# Side-chain choices in a minibinder against a DUF982 protein

The target is a DUF982 domain-containing protein.

Target sequence: MNEIIDVKFKMLWNAPVCVAVGGRFTSLVNGPEDAIHFLSVRWPSERGSYYVEAKEKCLAAVSHRATLEAAREAFVMACLEARLIPDDGYVW

Starting binder sequence: SYLEQQIRELEALKSKVSDPKVKEGIQFVISVYEELARVIPNFTQEHSDKFLAMFDEGRRLVKEHSKDEKLILTIRLHKVLFASAFNQLLNQ

A model of the two together, with the target as the first chain:
């Protein structure tokens, strides 16, 4: 794709991250921009070391200094640390 | 190549561990990726159910025999990554 067109489109992961806050409620996080918003505005409580890494990696992905996949993995790790992904979740 | 990369990273992780039960847990995850490579052309729900159970058994062994929180979270990450790839196949 042409560079100008790529900059205009929201960056999307091939699969969203499904996050549960307060039990069965699920939110879909579709890319590093959504993730930055969730980490900054909607993060429920604990900000461990994986929270910091996820924020940094997602910012790097938006700036094209990291891959979309690396940002997604970092965000998933932060969610696992914060218990936002249930043991039996993500089976669909 | 993605599957090969995951296997290489997991083999390296396994080589750093001395407890045979923890090694066995990591091996369950490696075995998922090895078998996935063989079954992709004819992937079925039965394969998915088997692989999810193998991830759960691998996590159980690692969690029961290791205090390494990063390792435990890494095993959980692989289940999430698998579910994301499988979701793509299921949504077709």
């Amino acid at each position: 794709m042409n560079e100008i067109i790529d900059v205009k489109f929201k960056m999307l992961w091939n699969a969203p991250v499904c996050v549960a806050v307060g039990g069965r409620f699920t939110s879909l996080v579709n890319g590093p921009e959504d993730a930055i918003h969730f980490l900054s505005v909607r993060w429920p409580s604990e900000r461990g070391s994986y929270y910091v890494e996820a924020k940094e990696k997602c910012l790097a992905a938006v700036s094209h200094r990291a891959t979309l996949e690396a940002a997604r993995e970092a965000f998933v790790m932060a969610c696992l640390e914060a218990r936002l992904i249930p043991d039996d979740g993500y089976v669909w | 190549s993605y599957l090969e990369q995951q296997i290489r990273e997991l083999e390296a992780l396994k080589s750093k561990v001395s407890d045979p039960k923890v090694k066995e847990g990591i091996q369950f995850v490696i075995s998922v990726y090895e078998e996935l490579a063989r079954v992709i052309p004819n992937f079925t729900q039965e394969h998915s159910d088997k692989f999810l159970a193998m991830f759960d058994e691998g996590r159980r062994l690692v969690k029961e025999h290791s205090k390494d929180e990063k390792l435990i979270l890494t095993i959980r990450l692989h289940k999430v990554l698998f579910a994301s790839a499988f979701n793509q196949l299921l949504n077709q």

All structures here are computed, and each reported effect reflects a model's assessment of the interface rather than a measurement.

## The target's helical face and terminal loop

Trial 1. Binder L73, on helix 4, rests against target Y50, M77, L80 and E81. What does the mutation L73A do?

Prediction: It comes out far behind the starting design, which remains the parent, meaning the best design so far. The model can no longer place the binder reliably. Alanine is probably too short to cover this largely nonpolar patch as leucine does.

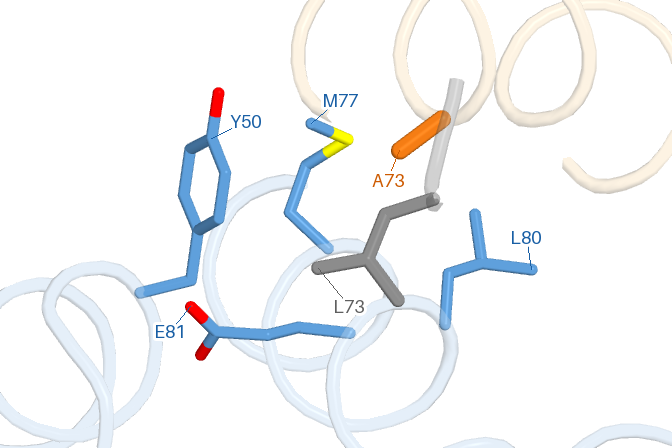
Binder L73A beside target Y50, M77, L80 and E81, with the old side chain gray, the new one orange and target residues blue. The close-ups each come from a single predicted structure, whose polar contacts are dashed; some don't hold up in repeat predictions, and the text doesn't count them.

Trial 2. On helix 3, binder L52 touches target V91. How does L52K fare?

Prediction: The predicted gain is large, and L52K is carried forward. The lysine lies against W92, the target's last residue. Binder S48 gains a hydrogen bond to W92, binder F51 packs against it, and binder Y2 hydrogen-bonds to target E69. Lysine may suit this loop because its carbon chain can cover an aromatic ring while its charged tip stays in water.

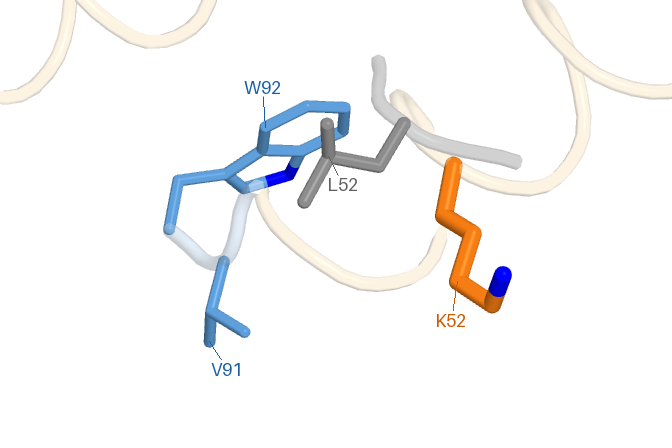
Binder L52K with target V91 and W92.

Trial 3. Binder S48, also on helix 3, hydrogen-bonds to target W92. What happens with S48F?

Prediction: The calculation strongly disfavors it. Phenylalanine contacts W92, but the serine's hydrogen bonds go, binder F51 and F86 lose their hold on that residue, and binder Y2 loses target E69. The bulky ring may disturb the packing around the tryptophan.

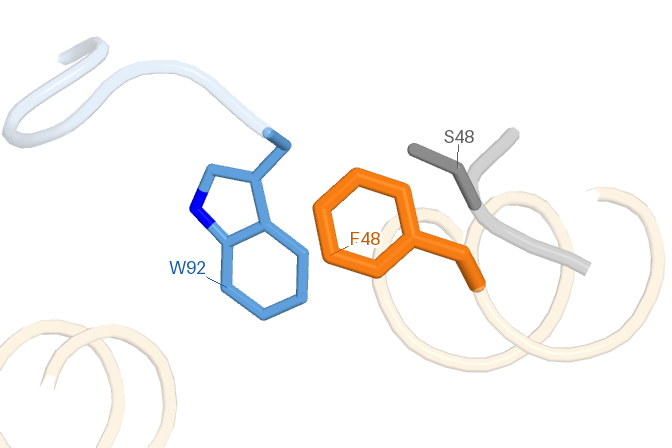
Binder S48F next to target W92.

## Along binder helix 4

Trial 4. Binder L77 sits against target V76 and M77. Does the switch to its isomer, L77I, matter?

Prediction: Yes, the predicted loss is large, and no dependable binding arrangement emerges. Isoleucine is similarly hydrophobic but branches closer to the backbone, which suggests that this site is sensitive to shape.

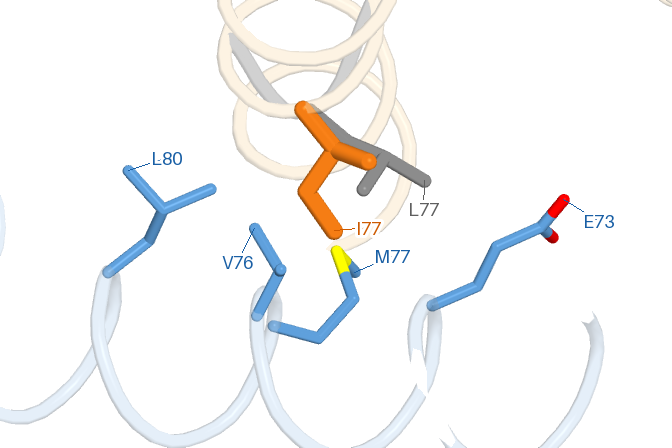
Binder L77I laid onto the parent's pose, with target E73, V76, M77 and L80.

Trial 5. Binder L73 covers target Y50, M77, L80 and E81. What follows from L73Y?

Prediction: The modelled interaction gets much weaker. Tyrosine touches the same target residues, and only the bond from binder Y2 to target E69 disappears, so the contacts explain little. Together with L73A, this suggests a patch that fits leucine's size and nonpolar character.

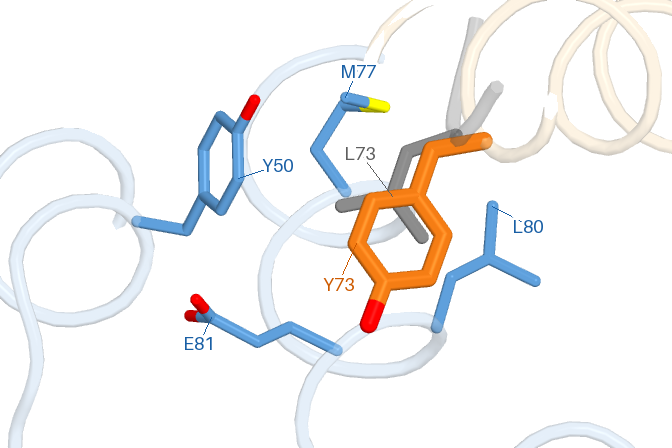
Binder L73Y among target Y50, M77, L80 and E81.

Trial 6. Binder S84 hydrogen-bonds to target R72. What is the effect of adding a negative charge with S84D?

Prediction: The variant comes out about level in the prediction, and the parent stays. Aspartate forms a salt bridge with R72, but binder E9 now lies near the like-charged target E73. Hydrogen bonds from binder Y2 to target E69 and from binder S48 to target W92 are lost. These changes may cancel out.

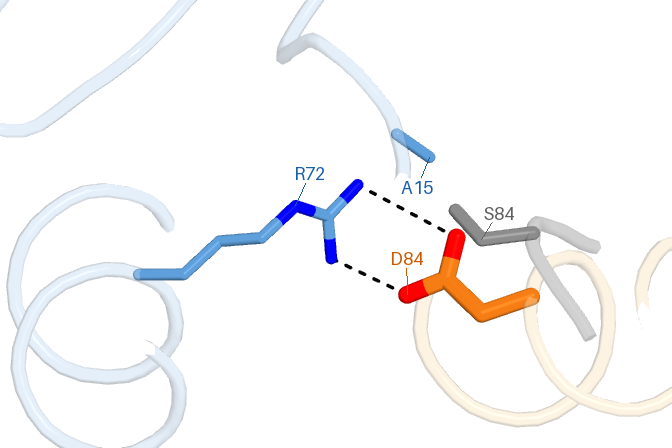
Binder S84D with target A15 and R72.

Trial 7. Binder L81 leans on target E73. How does L81Y compare?

Prediction: It falls far behind the parent, and the model finds no convincing placement for the binder. A broad, rigid ring may not fit this close to the target helix.

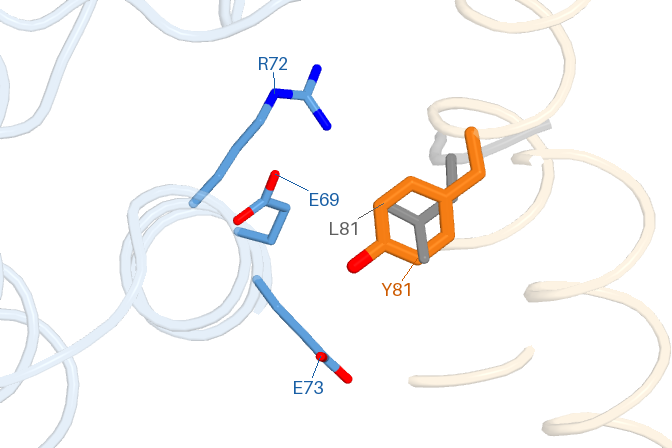
Binder L81Y near target E69, R72 and E73.

Trial 8. The small binder residue A83 meets target Y90 and W92. What does A83Y change?

Prediction: The predicted effect is negative. Tyrosine keeps both contacts and adds target V91, while binder K52 gains a hydrogen bond to the backbone of target W92 and binder Y2 loses target E69. Touching more residues need not mean a better fit, and alanine may let the loop settle more comfortably.

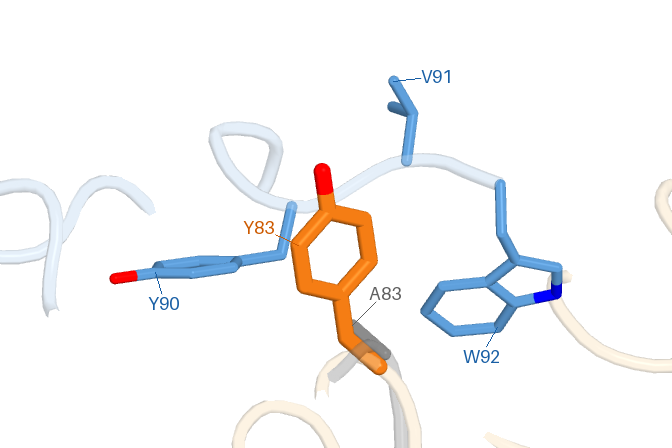
Binder A83Y beside target Y90, V91 and W92.

Trial 9. Binder F82 packs against target W92. What comes of adding a hydroxyl with F82Y?

Prediction: The mutation is disfavored by the calculation. The ring still meets W92, but binder F51 no longer does, and binder Y2 loses its bond to target E69. A polar group may unsettle the nonpolar cluster around the tryptophan.

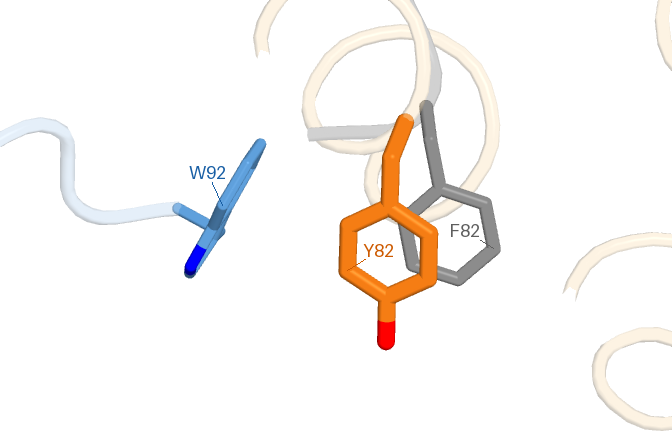
Binder F82Y with target W92.

Trial 10. Binder V80 contacts target V76 and Y90. How does the interface respond to V80W?

Prediction: There is a large predicted loss, and the binder's position becomes uncertain. Valine touches both a target helix and the terminal loop, and the space between them probably cannot hold tryptophan.

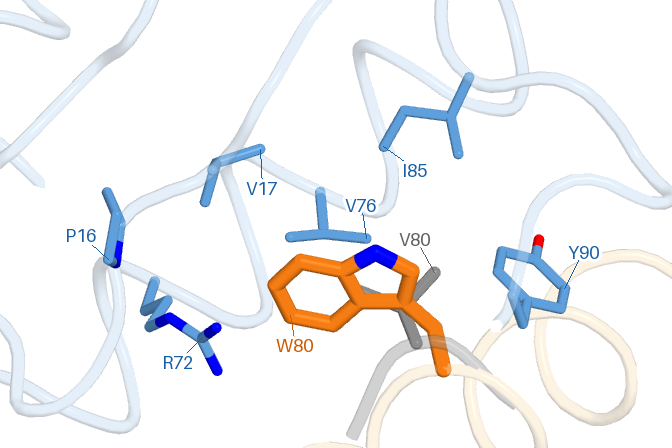
Binder V80W with target P16, V17, R72, V76, I85 and Y90.

## Around target W92, D87 and E73

Trial 11. Binder F55, on helix 3, lies against target W92. Does F55W make a difference?

Prediction: The modelled interaction is essentially unchanged, so the parent is kept. The new ring maintains the W92 contact, although binder S48 loses a hydrogen bond to that residue. This position seems to have room for either aromatic side chain.

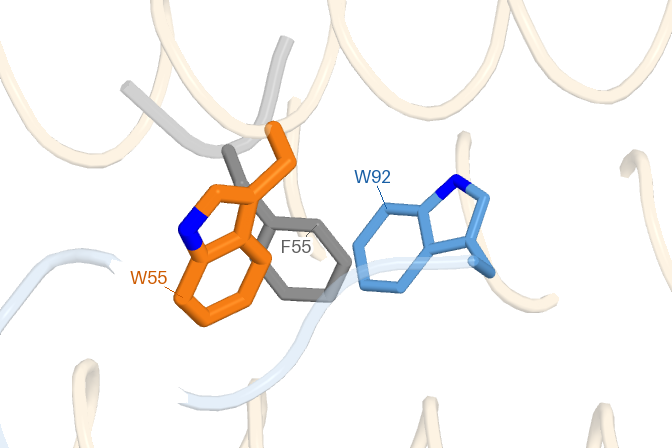
Binder F55W alongside target W92.

Trial 12. Back on helix 4, binder L81 touches target E73. What is the result of L81F?

Prediction: The predicted effect is strongly negative, with no trustworthy model of the complex. Since phenylalanine and tyrosine both fare badly here, their shared ring is a likelier cause than tyrosine's hydroxyl.

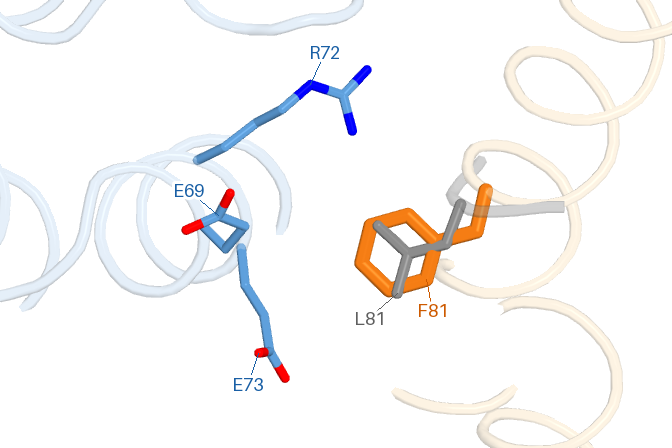
Binder L81F near target E69, R72 and E73.

Trial 13. Binder R59, on helix 3, forms a salt bridge with target D87. What happens when R59L removes its charge?

Prediction: The variant comes out ahead in the prediction and becomes the parent. Leucine makes no lasting contact with the target, but binder K63 takes over the bridge to D87. The gain comes despite lost contacts from binder Y2 to target E69 and from binder F51 to target W92, along with a hydrogen bond between binder S48 and W92. K63 may be the better placed partner, or leucine may steady helix 3.

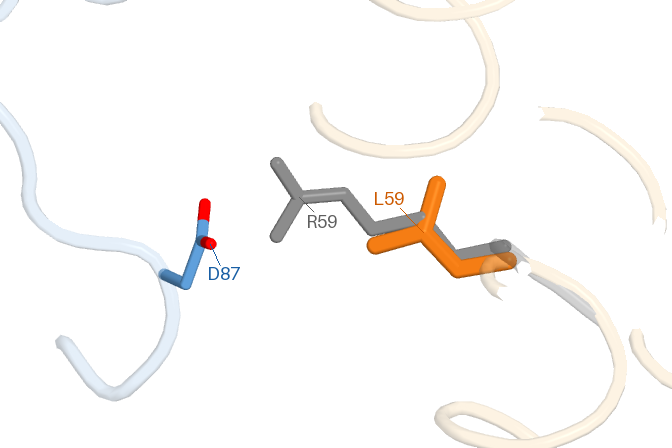
Binder R59L with target D87.

Trial 14. In this parent, binder L77 contacts target E73, V76 and M77. What does L77P do?

Prediction: It is heavily disfavored by the calculation, which settles on no clear binding position. Proline lacks both leucine's reach and the backbone NH used in helical hydrogen bonding, so it probably removes packing and distorts helix 4.

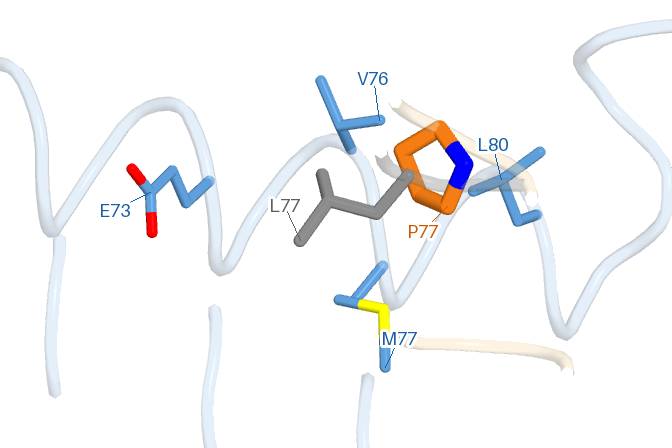
Binder L77P laid onto the parent's pose, with target E73, V76, M77 and L80.

Trial 15. Binder L81 still rests on target E73. How does L81K fare?

Prediction: The modelled interaction gets stronger, and L81K joins the parent. Lysine keeps the packing against E73 and adds a salt bridge to it, while binder F51 regains target W92. A slender, flexible chain probably fits where the rings do not, and its charge complements the glutamate.

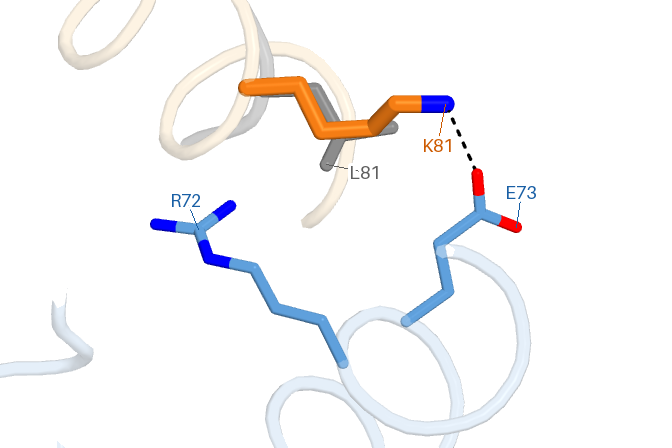
Binder L81K beside target R72 and E73.

## Binder helices 1 and 4

Trial 16. Binder Q6, on helix 1, has no consistent contact with the target. What is the effect of Q6K?

Prediction: The result is a large predicted loss, even though the lysine forms a salt bridge with target E73. Around target W92, binder D56 gains a hydrogen bond and packing, while binder S48 and F51 lose their contacts. The new lysine may compete with binder K81 for the same glutamate, though the contacts do not establish the cause.

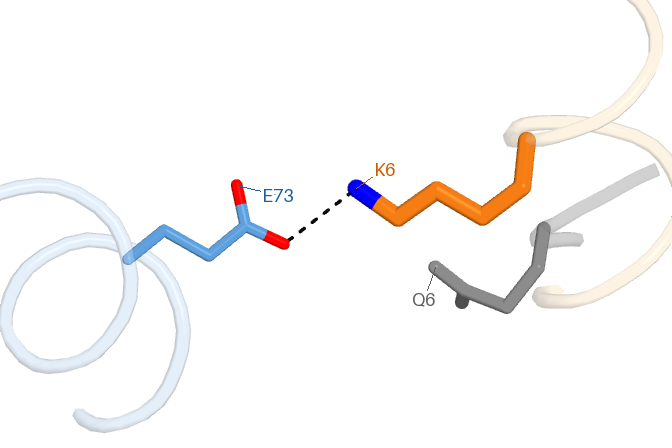
Binder Q6K with target E73.

Trial 17. On helix 4, binder L77 packs against target E73, V76 and M77. What follows from shortening it with L77A?

Prediction: The variant lands far behind in the prediction, and the model cannot dock it with confidence. Alanine probably leaves a gap over the target helix. With isoleucine and proline also disfavored, leucine's particular length and shape appear to matter.

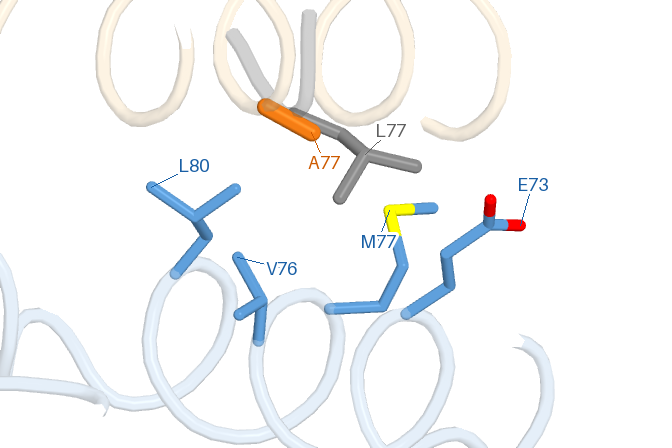
Binder L77A laid onto the parent's pose, with target E73, V76, M77 and L80.

Trial 18. Binder L3, on helix 1, makes no regular contact with the target. Does L3Y change anything?

Prediction: The predicted effect is positive, and the mutation is kept. Tyrosine makes no regular target contact either. Binder D56 gains a hydrogen bond to target W92 and binder V80 reaches target I85, while binder S48 and F51 lose W92. The contacts do not clearly explain the gain, which may arise indirectly from the binder's own packing.

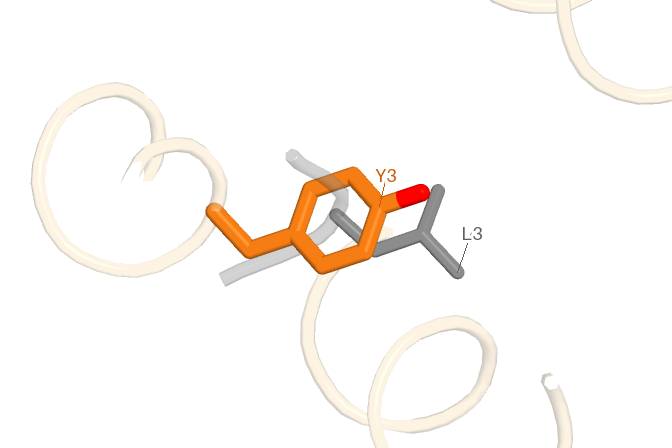
Binder L3Y, with no target residue close enough to be drawn.

## What this target wants from a binder

The best design overall carries L3Y/L52K/R59L/L81K and comes out far ahead of the start in the prediction, with a confidently modelled interface.

Final binder sequence: SYYEQQIRELEALKSKVSDPKVKEGIQFVISVYEELARVIPNFTQEHSDKFKAMFDEGLRLVKEHSKDEKLILTIRLHKVKFASAFNQLLNQ

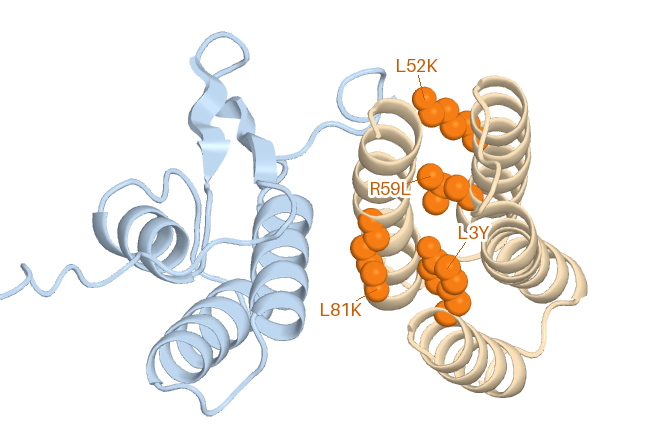
The whole final complex, with the target pale blue, the binder pale orange and the side chains that differ from the start as orange spheres.

The predictions favor a closely fitted hydrophobic strip on binder helix 4. That means leucine at 73 against target Y50, M77, L80 and E81, leucine at 77 against target E73, V76 and M77, and a compact valine at 80 against target V76 and I85.

They also favor lysines at particular binder positions: 81 pairs with target E73, 52 lies on target W92, and 63 bridges to target D87 when binder position 59 is leucine. Binder R76, never varied here, also bridges to D87. Binder F55, F82, A83 and F86 surround target W92, with tryptophan tolerated at 55. Either serine or aspartate at binder position 84 suits target R72, and away from the interface tyrosine is preferred to leucine at binder position 3.

The calculations argue against every tested replacement of binder L73 or L77, against the aromatic rings tried at binder positions 48, 80, 81 and 83, and against tyrosine at 82 or lysine at 6. A new salt bridge or an extra contact does not by itself bring a predicted gain: the side chain also appears to need the shape and placement that its site allows.